# A nanobody against a bacterial carrier domain

A phenylalanine sits on a helix of this target, a bacterial carrier domain-containing protein, with hydrophobic neighbours beside it and glutamates toward the edges of the site. We follow a nanobody modelled against that surface as a script tries substitutions, each on the best design so far, called the incumbent. Every structure and every change in binding here is computed, and none is confirmed by measurement.

Target sequence: MTNFEKIALLEEMMELGEGSLSEETVLADIEEWDSMAALSLIFLMSENFGKELKGPQIRKLKTIKDIIDIMV

Starting nanobody: EVQLVESGGGLVQPGGSLRLSCAASDYTSSIRIFGWYRQAPGKGREFVAAISSSGITYYADSVKGRFTISRDNSKNTVYLQMNSLRAEDTAVYYCAAVPYGGKWKWYWGQGTQVTVSS

In silico complex, binder last:
């Protein structure tokens, strides 16, 4: 999966428009990044990448780049 | 459109138990994620628990060890077994779901009241 496709998944997950996010986007600046988005990410990672994301790992995420780096 | 119907709320004494159920009415769509959120008067909606289609579970720290989420995929139904209830668990409990086969969108039930009081 390309980084473009990974960003597109995150935009869909948070119901954002195409092109709204970049690798440099800070999660704290995204209004839609809330507890529901974090929960959605947990299950997205499990279903699409076979990874079980835990609370401490989520708290370490600061940018979109941090998220796409674990989407492998 | 997924329709969610909660049941099982009520009045219970501290230390008691309740079992909540939530059925999804769209039988042509499987559910990717079921979740439970709750909202006490004057507070924001708070995460309680969630479960994936494969059975992976996640709980808020405040309910770990007391609440158990489970699902029956054949019935598109999620359950929340709530044990050792405390006054602080008093809230409207909302079922939430993300279906397969469409956009990643959360759907919400109407809520069921849980009241923990002497």
């Amino acid at each position: 999966m390309t980084n473009f496709e990974k960003i597109a998944l995150l935009e869909e997950m948070m119901e954002l428009g195409e092109g709204s996010l970049s690798e440099e986007t800070v999660l704290a600046d995204i209004e839609e990044w809330d507890s529901m988005a974090a929960l959605s990410l947990i299950f997205l990672m499990s279903e699409n990448f076979g990874k079980e994301l835990k609370g401490p790992q989520i708290r370490k995420l600061k940018t979109i780049k941090d998220i796409i780096d674990i989407m492998v | 459109e997924v329709q969610l119907v909660e049941s099982g709320g009520g009045l219970v004494q501290p230390g008691g138990s309740l079992r909540l159920s939530c059925a999804a009415s769209d039988y042509t769509s499987s559910i990717r994620i079921f979740g439970w959120y709750r909202q006490a008067p004057g507070k924001g909606r708070e995460f309680v628990a969630a479960i994936s289609s494969s059975g992976i579970t996640y709980y808020a720290d405040s309910v770990k060890g007391r609440f158990t989420i489970s699902r029956d995929n054949s019935k598109n139904t999620v359950y929340l077994q709530m044990n050792s209830l405390r006054a602080e668990d008093t809230a409207v409990y909302y079922c939430a779901a993300v279906p397969y086969g469409g956009k990643w969108k959360w759907y919400w039930g109407q809520g069921t009241q849980v009241t923990v009081s002497s």

Numbering runs sequentially along each chain, without an antibody scheme. That phenylalanine is target F43, initially met by binder I33, A50 and S52. Binder Y37, F47 and W108, from the framework, cover target M36 and L39, while binder R32 and Y100 reach target E47.

## CDR3 and CDR1

The first step is W106F in CDR3. The binder's tryptophan lies against target M36 and L39 and hydrogen-bonds to S40. Once W106F is in the sequence, predicted affinity is lower, so the starting design stays. The variant cannot be placed reliably, but a smaller ring with no hydrogen-bond donor plausibly fits less well.

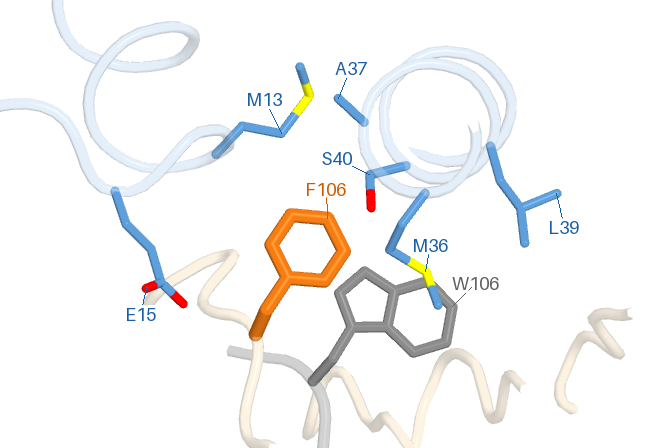
W106F near target M36, L39 and S40, with the old side chain gray, the new one orange and target residues blue. These views use one predicted model apiece and draw its polar contacts as dashes; some don't hold up in repeat predictions, and the text doesn't count them.

R32K changes the CDR1 arginine that forms a salt bridge with target E47. For this variant, predicted binding persists about unchanged, and arginine stays. Lysine only grazes E47, suggesting that the salt bridge contributes little here.

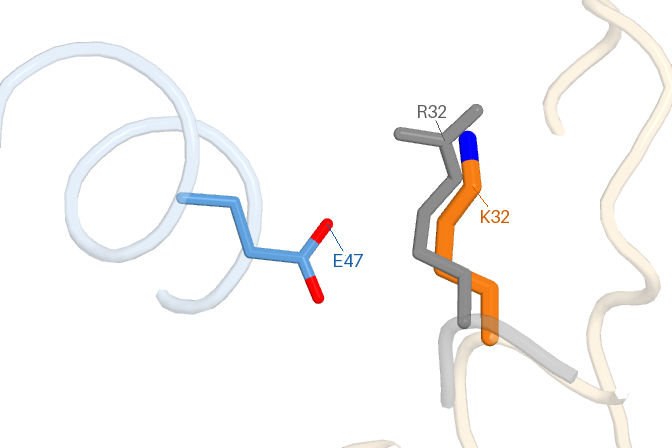
R32K beside target E47.

K103R replaces a CDR3 lysine that just brushes target E12. When it is introduced, modelled binding is greatly improved, and the variant becomes the incumbent. Arginine rests against target E15 and hydrogen-bonds to the backbone of E15 and L16. Binder K105 now meets target E15 too, while binder W104 gains a backbone hydrogen bond with target E12 and loses its bond to S40. Arginine's broad, donor-rich tip may help seat CDR3 against this acidic loop.

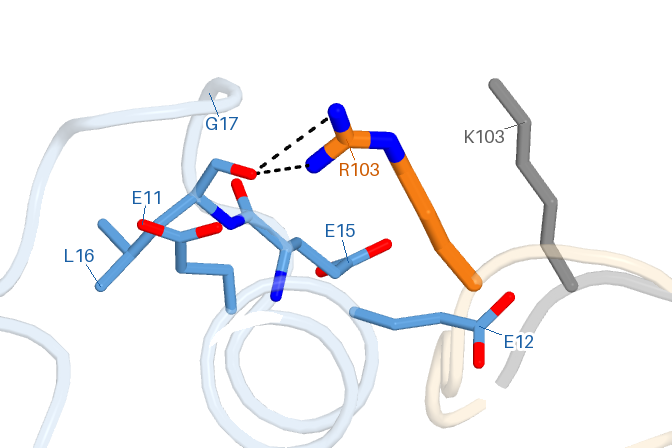
K103R with target E12, E15, L16 and G17.

W106F is now tried alongside R103, with the tryptophan still contacting target M36, L39 and S40. With it applied, binding is expected to be sharply reduced, and W106 stays. Again no dependable arrangement emerges, so lost ring area and the missing donor remain inferred causes.

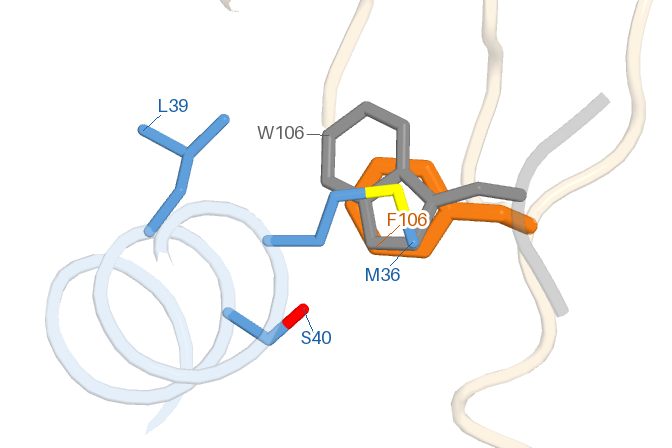
W106F with target M36, L39 and S40.

## The central phenylalanine and the acidic loop

S52N alters a CDR2 serine that touches target F43. The mutant's computed binding is enhanced, and N52 carries forward. Asparagine touches the same ring and gains no new partner, so the contacts do not explain the improvement.

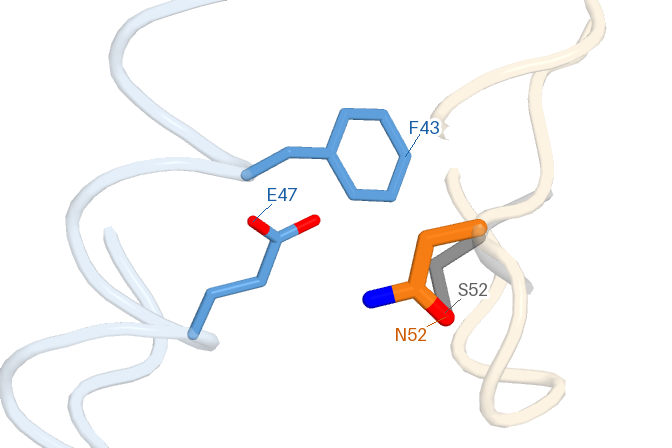
S52N near target F43 and E47.

W104Y swaps the CDR3 tryptophan that nestles among target M13, S40, F43 and L44, its backbone bonded to that of E12. The predicted effect is strongly unfavorable, and W104 remains. No trustworthy complex results; tyrosine may be too small and polar for this broad contact.

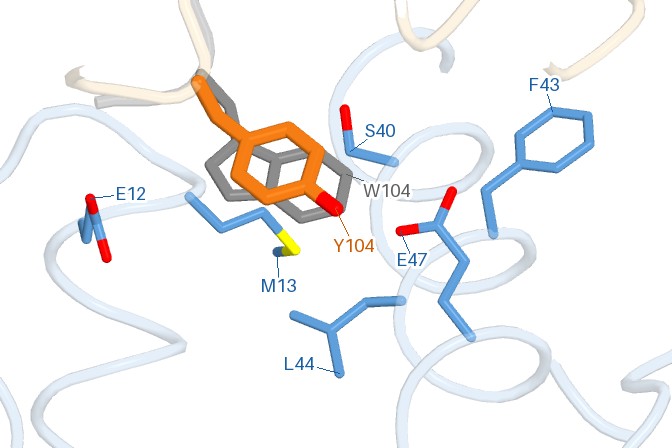
W104Y among target E12, M13, S40, F43 and L44.

R103G removes the binder side chain that lies along target E15. Once it is in the sequence, computed affinity is lower, and arginine is retained. Glycine hardly reaches target E12, and binder W104 loses its backbone bond to that residue. A more flexible loop with less contact probably holds its place less well.

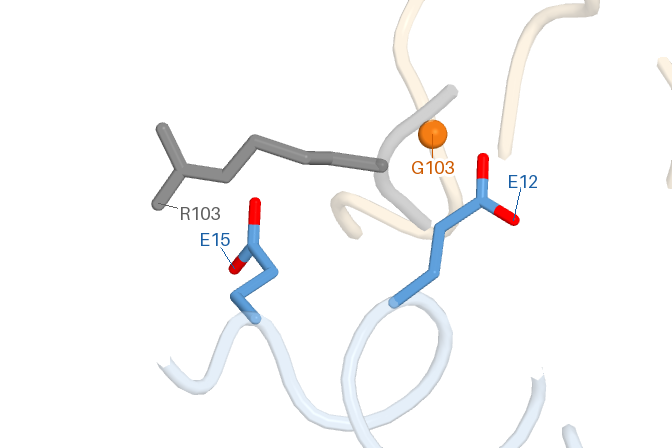
R103G near target E12 and E15.

N52Q lengthens the binder's amide beside target F43 by one carbon. For this variant, predicted binding deteriorates, so N52 stays. Glutamine still meets F43, and binder Y37 gains hydrogen bonds to target S35 and M36, but binder A50 and R103 lose their contacts with target F43 and E15, respectively. The extra length may unsettle the surrounding fit.

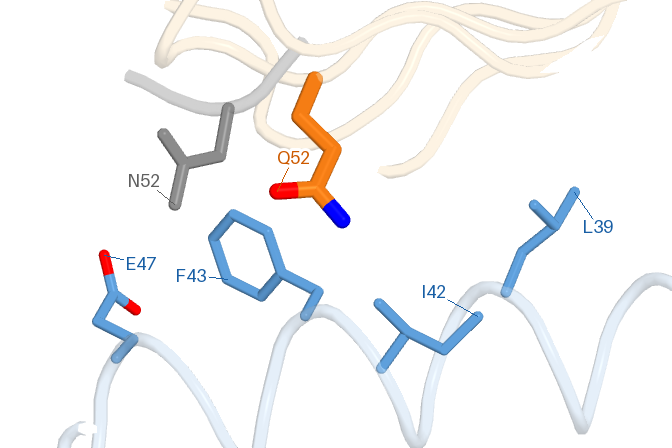
N52Q with target L39, I42, F43 and E47.

A50L/G102E enlarges a CDR2 alanine sitting against target L39 and F43 and adds charge at a CDR3 glycine that skims target E12. When the pair is introduced, modelled binding is greatly weakened, and neither is kept. There is no reliable structure to inspect. Crowding by leucine and repulsion between glutamates are both possible, and this step cannot separate them.

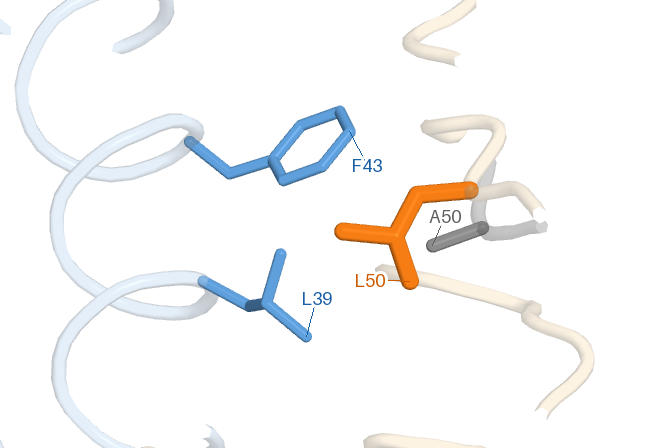
A50L beside target L39 and F43.

## CDR2 along the helix

Y58A trims a CDR2 tyrosine that leans on target L39 and I42. With it applied, binding is predicted to be roughly maintained, and the incumbent stands. Alanine makes only glancing contact with target L39 and F43, so the large ring appears dispensable.

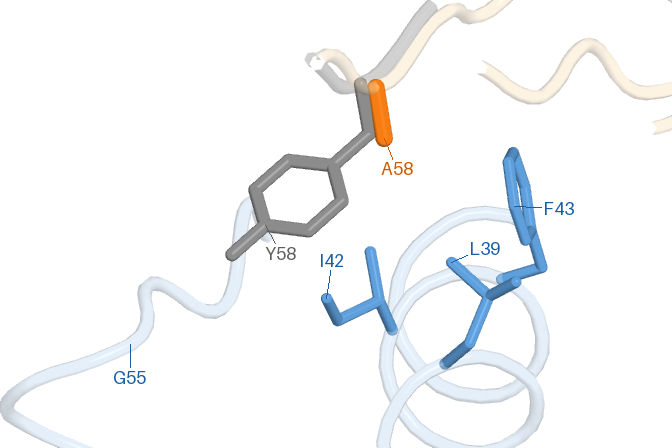
Y58A with target L39, I42 and F43.

N52R puts a long, positive side chain where the binder's asparagine meets target F43. The mutant's computed binding is greatly diminished, and it is dropped. It finds no convincing placement, perhaps because arginine is too bulky here.

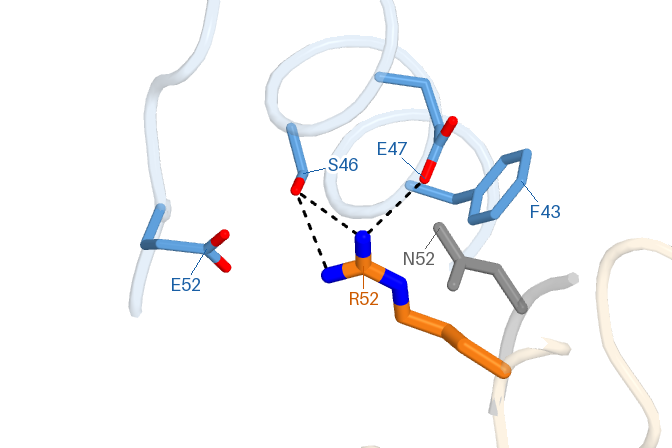
N52R near target F43, S46, E47 and E52.

N52K/I56N changes that same F43 contact along with a CDR2 isoleucine that lightly touches target F43 and S46. The predicted effect is strongly unfavorable, leaving the incumbent in place. The geometry is uncertain and neither substitution can be blamed alone, though lysine shares arginine's length and charge.

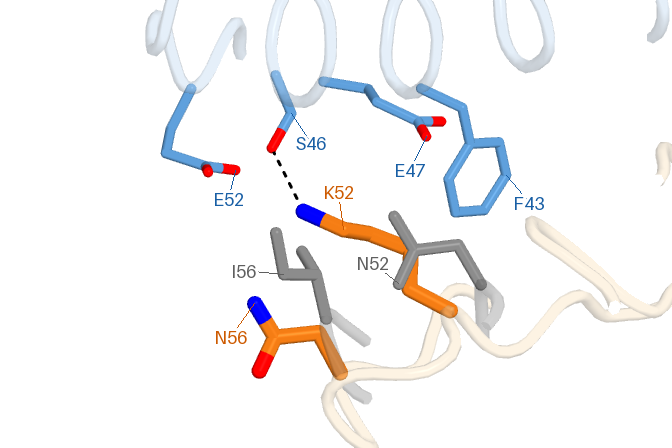
N52K/I56N near target F43, S46, E47 and E52.

N52D keeps the shape of the binder residue against target F43 but makes it negative. Once it is in the sequence, expected affinity is far lower, and N52 stays. Aspartate still touches F43, yet binder R103 and K105 let go of target E15, and binder W104 trades its backbone bond with target E12 for a bond to S40. A carboxylate may be costly beside an aromatic ring and near target E47.

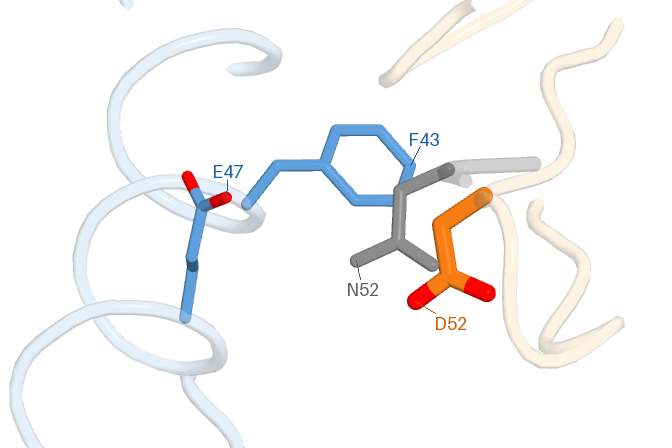
N52D beside target F43 and E47.

N52L/I56L places leucines at two binder positions, the first in contact with target F43 and the second just reaching F43 and S46. For this variant, modelled binding deteriorates, and both are discarded. The nanobody shifts: L52 meets target F43 and L56 meets target E52, while binder A50 leaves F43 and binder R32 loses its salt bridge. Either leucine could drive the rearrangement.

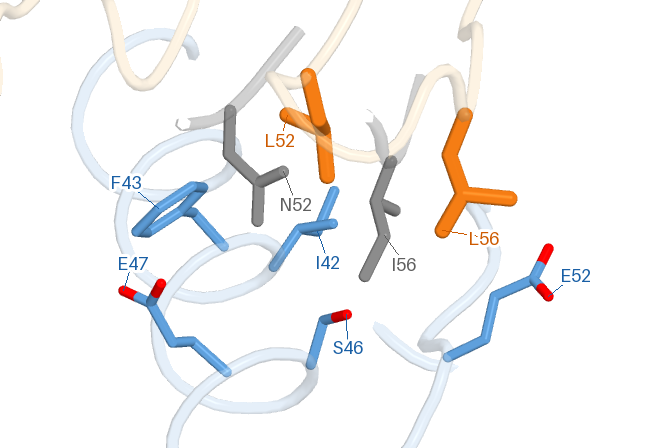
N52L/I56L with target F43, S46, E47 and E52.

## The two flanks of the site

R103N shortens and neutralizes the CDR3 residue against target E15. When it is introduced, predicted binding is weakened, so R103 remains. Asparagine keeps the E15 contact, leaving the loss unexplained by contacts alone. Arginine's reach and guanidinium group may matter, since lysine carries the same charge and also does less well.

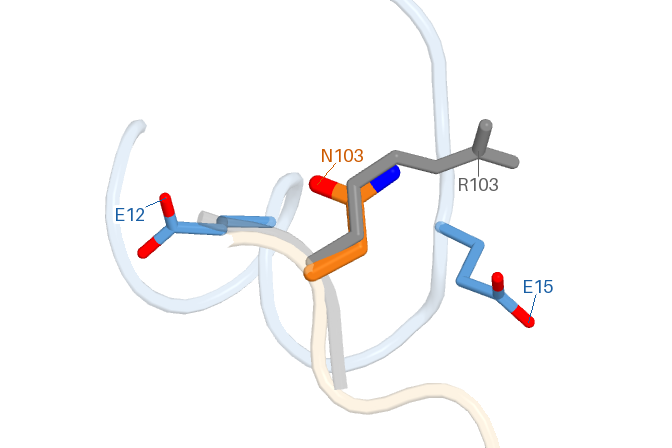
R103N near target E12 and E15.

I56V/Y58V shrinks two CDR2 residues: the isoleucine at the fringe of target F43 and S46, and the tyrosine on target L39 and I42. With both applied, computed binding is enhanced, giving a new incumbent. Both valines now sit against target F43, and V58 also meets L39. Compact hydrophobic groups may fit the helix more closely, though the credit belongs to the pair.

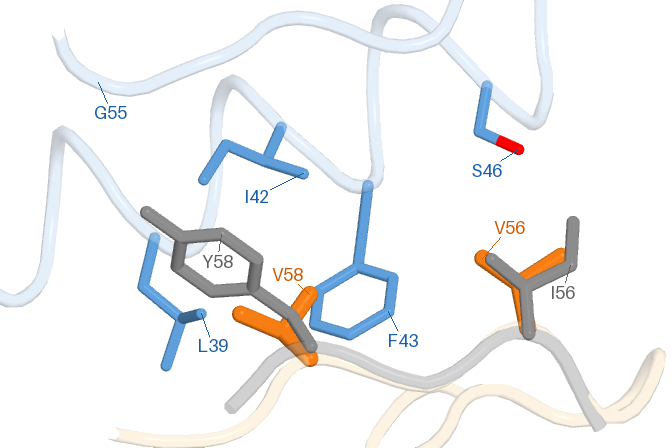
I56V/Y58V with target L39, I42, F43 and S46.

G102F adds a ring at the CDR3 glycine that scarcely contacts target E12. The mutant's predicted binding is essentially preserved, and glycine stays. Phenylalanine does lie against E12, but a nonpolar ring on a charged residue probably offers little.

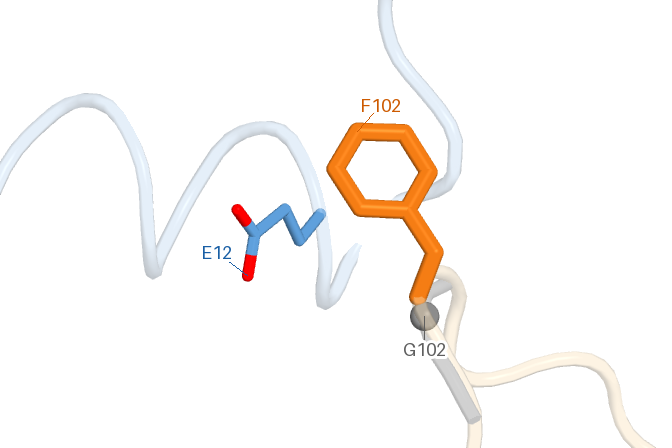
G102F beside target E12.

N52M/V56I enlarges two binder residues that both touch target F43. The modelled effect is unfavorable, and the incumbent holds. Methionine spreads across target L39, I42 and F43, and isoleucine meets target E52, but binder A50 loses F43 and binder R32 loses target E47. The new contacts seem to come at the expense of the existing fit, with neither substitution isolated.

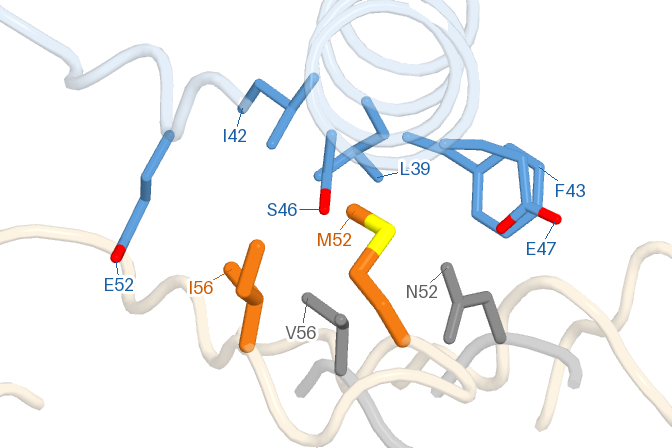
N52M/V56I with target L39, I42, F43, E47 and E52.

W104Y is tried with the valines present, the tryptophan still touching target M13, S40, F43 and L44 and backbone-bonded to E12. Once it is in the sequence, predicted affinity is far lower, and W104 stays. Tyrosine keeps target M13, S40 and L44 and hydrogen-bonds to E47, but loses F43 and the E12 bond. The new polar contact apparently cannot replace the larger ring's fit.

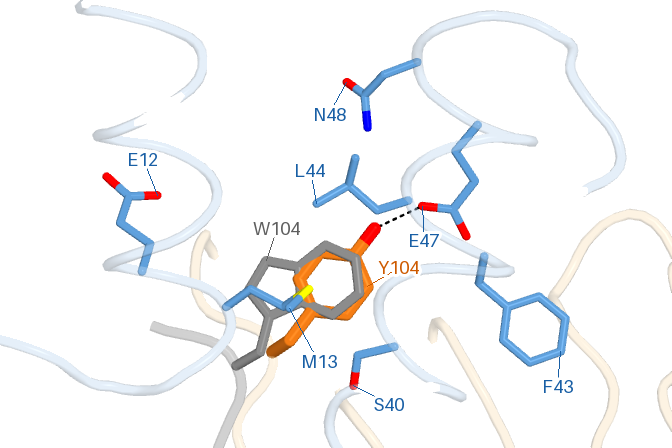
W104Y among target E12, M13, S40, F43, L44 and E47.

## The whole interface

The best design carries S52N/I56V/Y58V/K103R. It has a confidently modelled interface and is predicted to bind far better than the starting nanobody.

Final sequence: EVQLVESGGGLVQPGGSLRLSCAASDYTSSIRIFGWYRQAPGKGREFVAAINSSGVTVYADSVKGRFTISRDNSKNTVYLQMNSLRAEDTAVYYCAAVPYGGRWKWYWGQGTQVTVSS

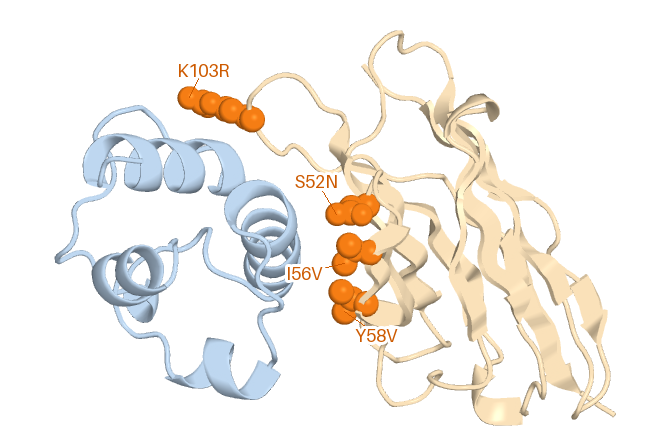
The final complex, with the target pale blue, the binder pale orange and side chains that differ from the start as orange spheres.

The predictions favor tryptophans at binder positions 104 and 106, covering the target's helical surface from M13 and L44 to M36 and L39. Smaller aromatics fare worse at both. At binder 103 they favor arginine against the target's E15 loop, ahead of lysine, asparagine or glycine.

Around target F43, they favor compact side chains: neutral asparagine at binder 52 and valines together at 56 and 58, alongside the original A50. Binder 32 tolerates lysine and 102 tolerates phenylalanine, without clear gain. The predictions argue against longer side chains at 52, and most strongly against a charge of either sign there.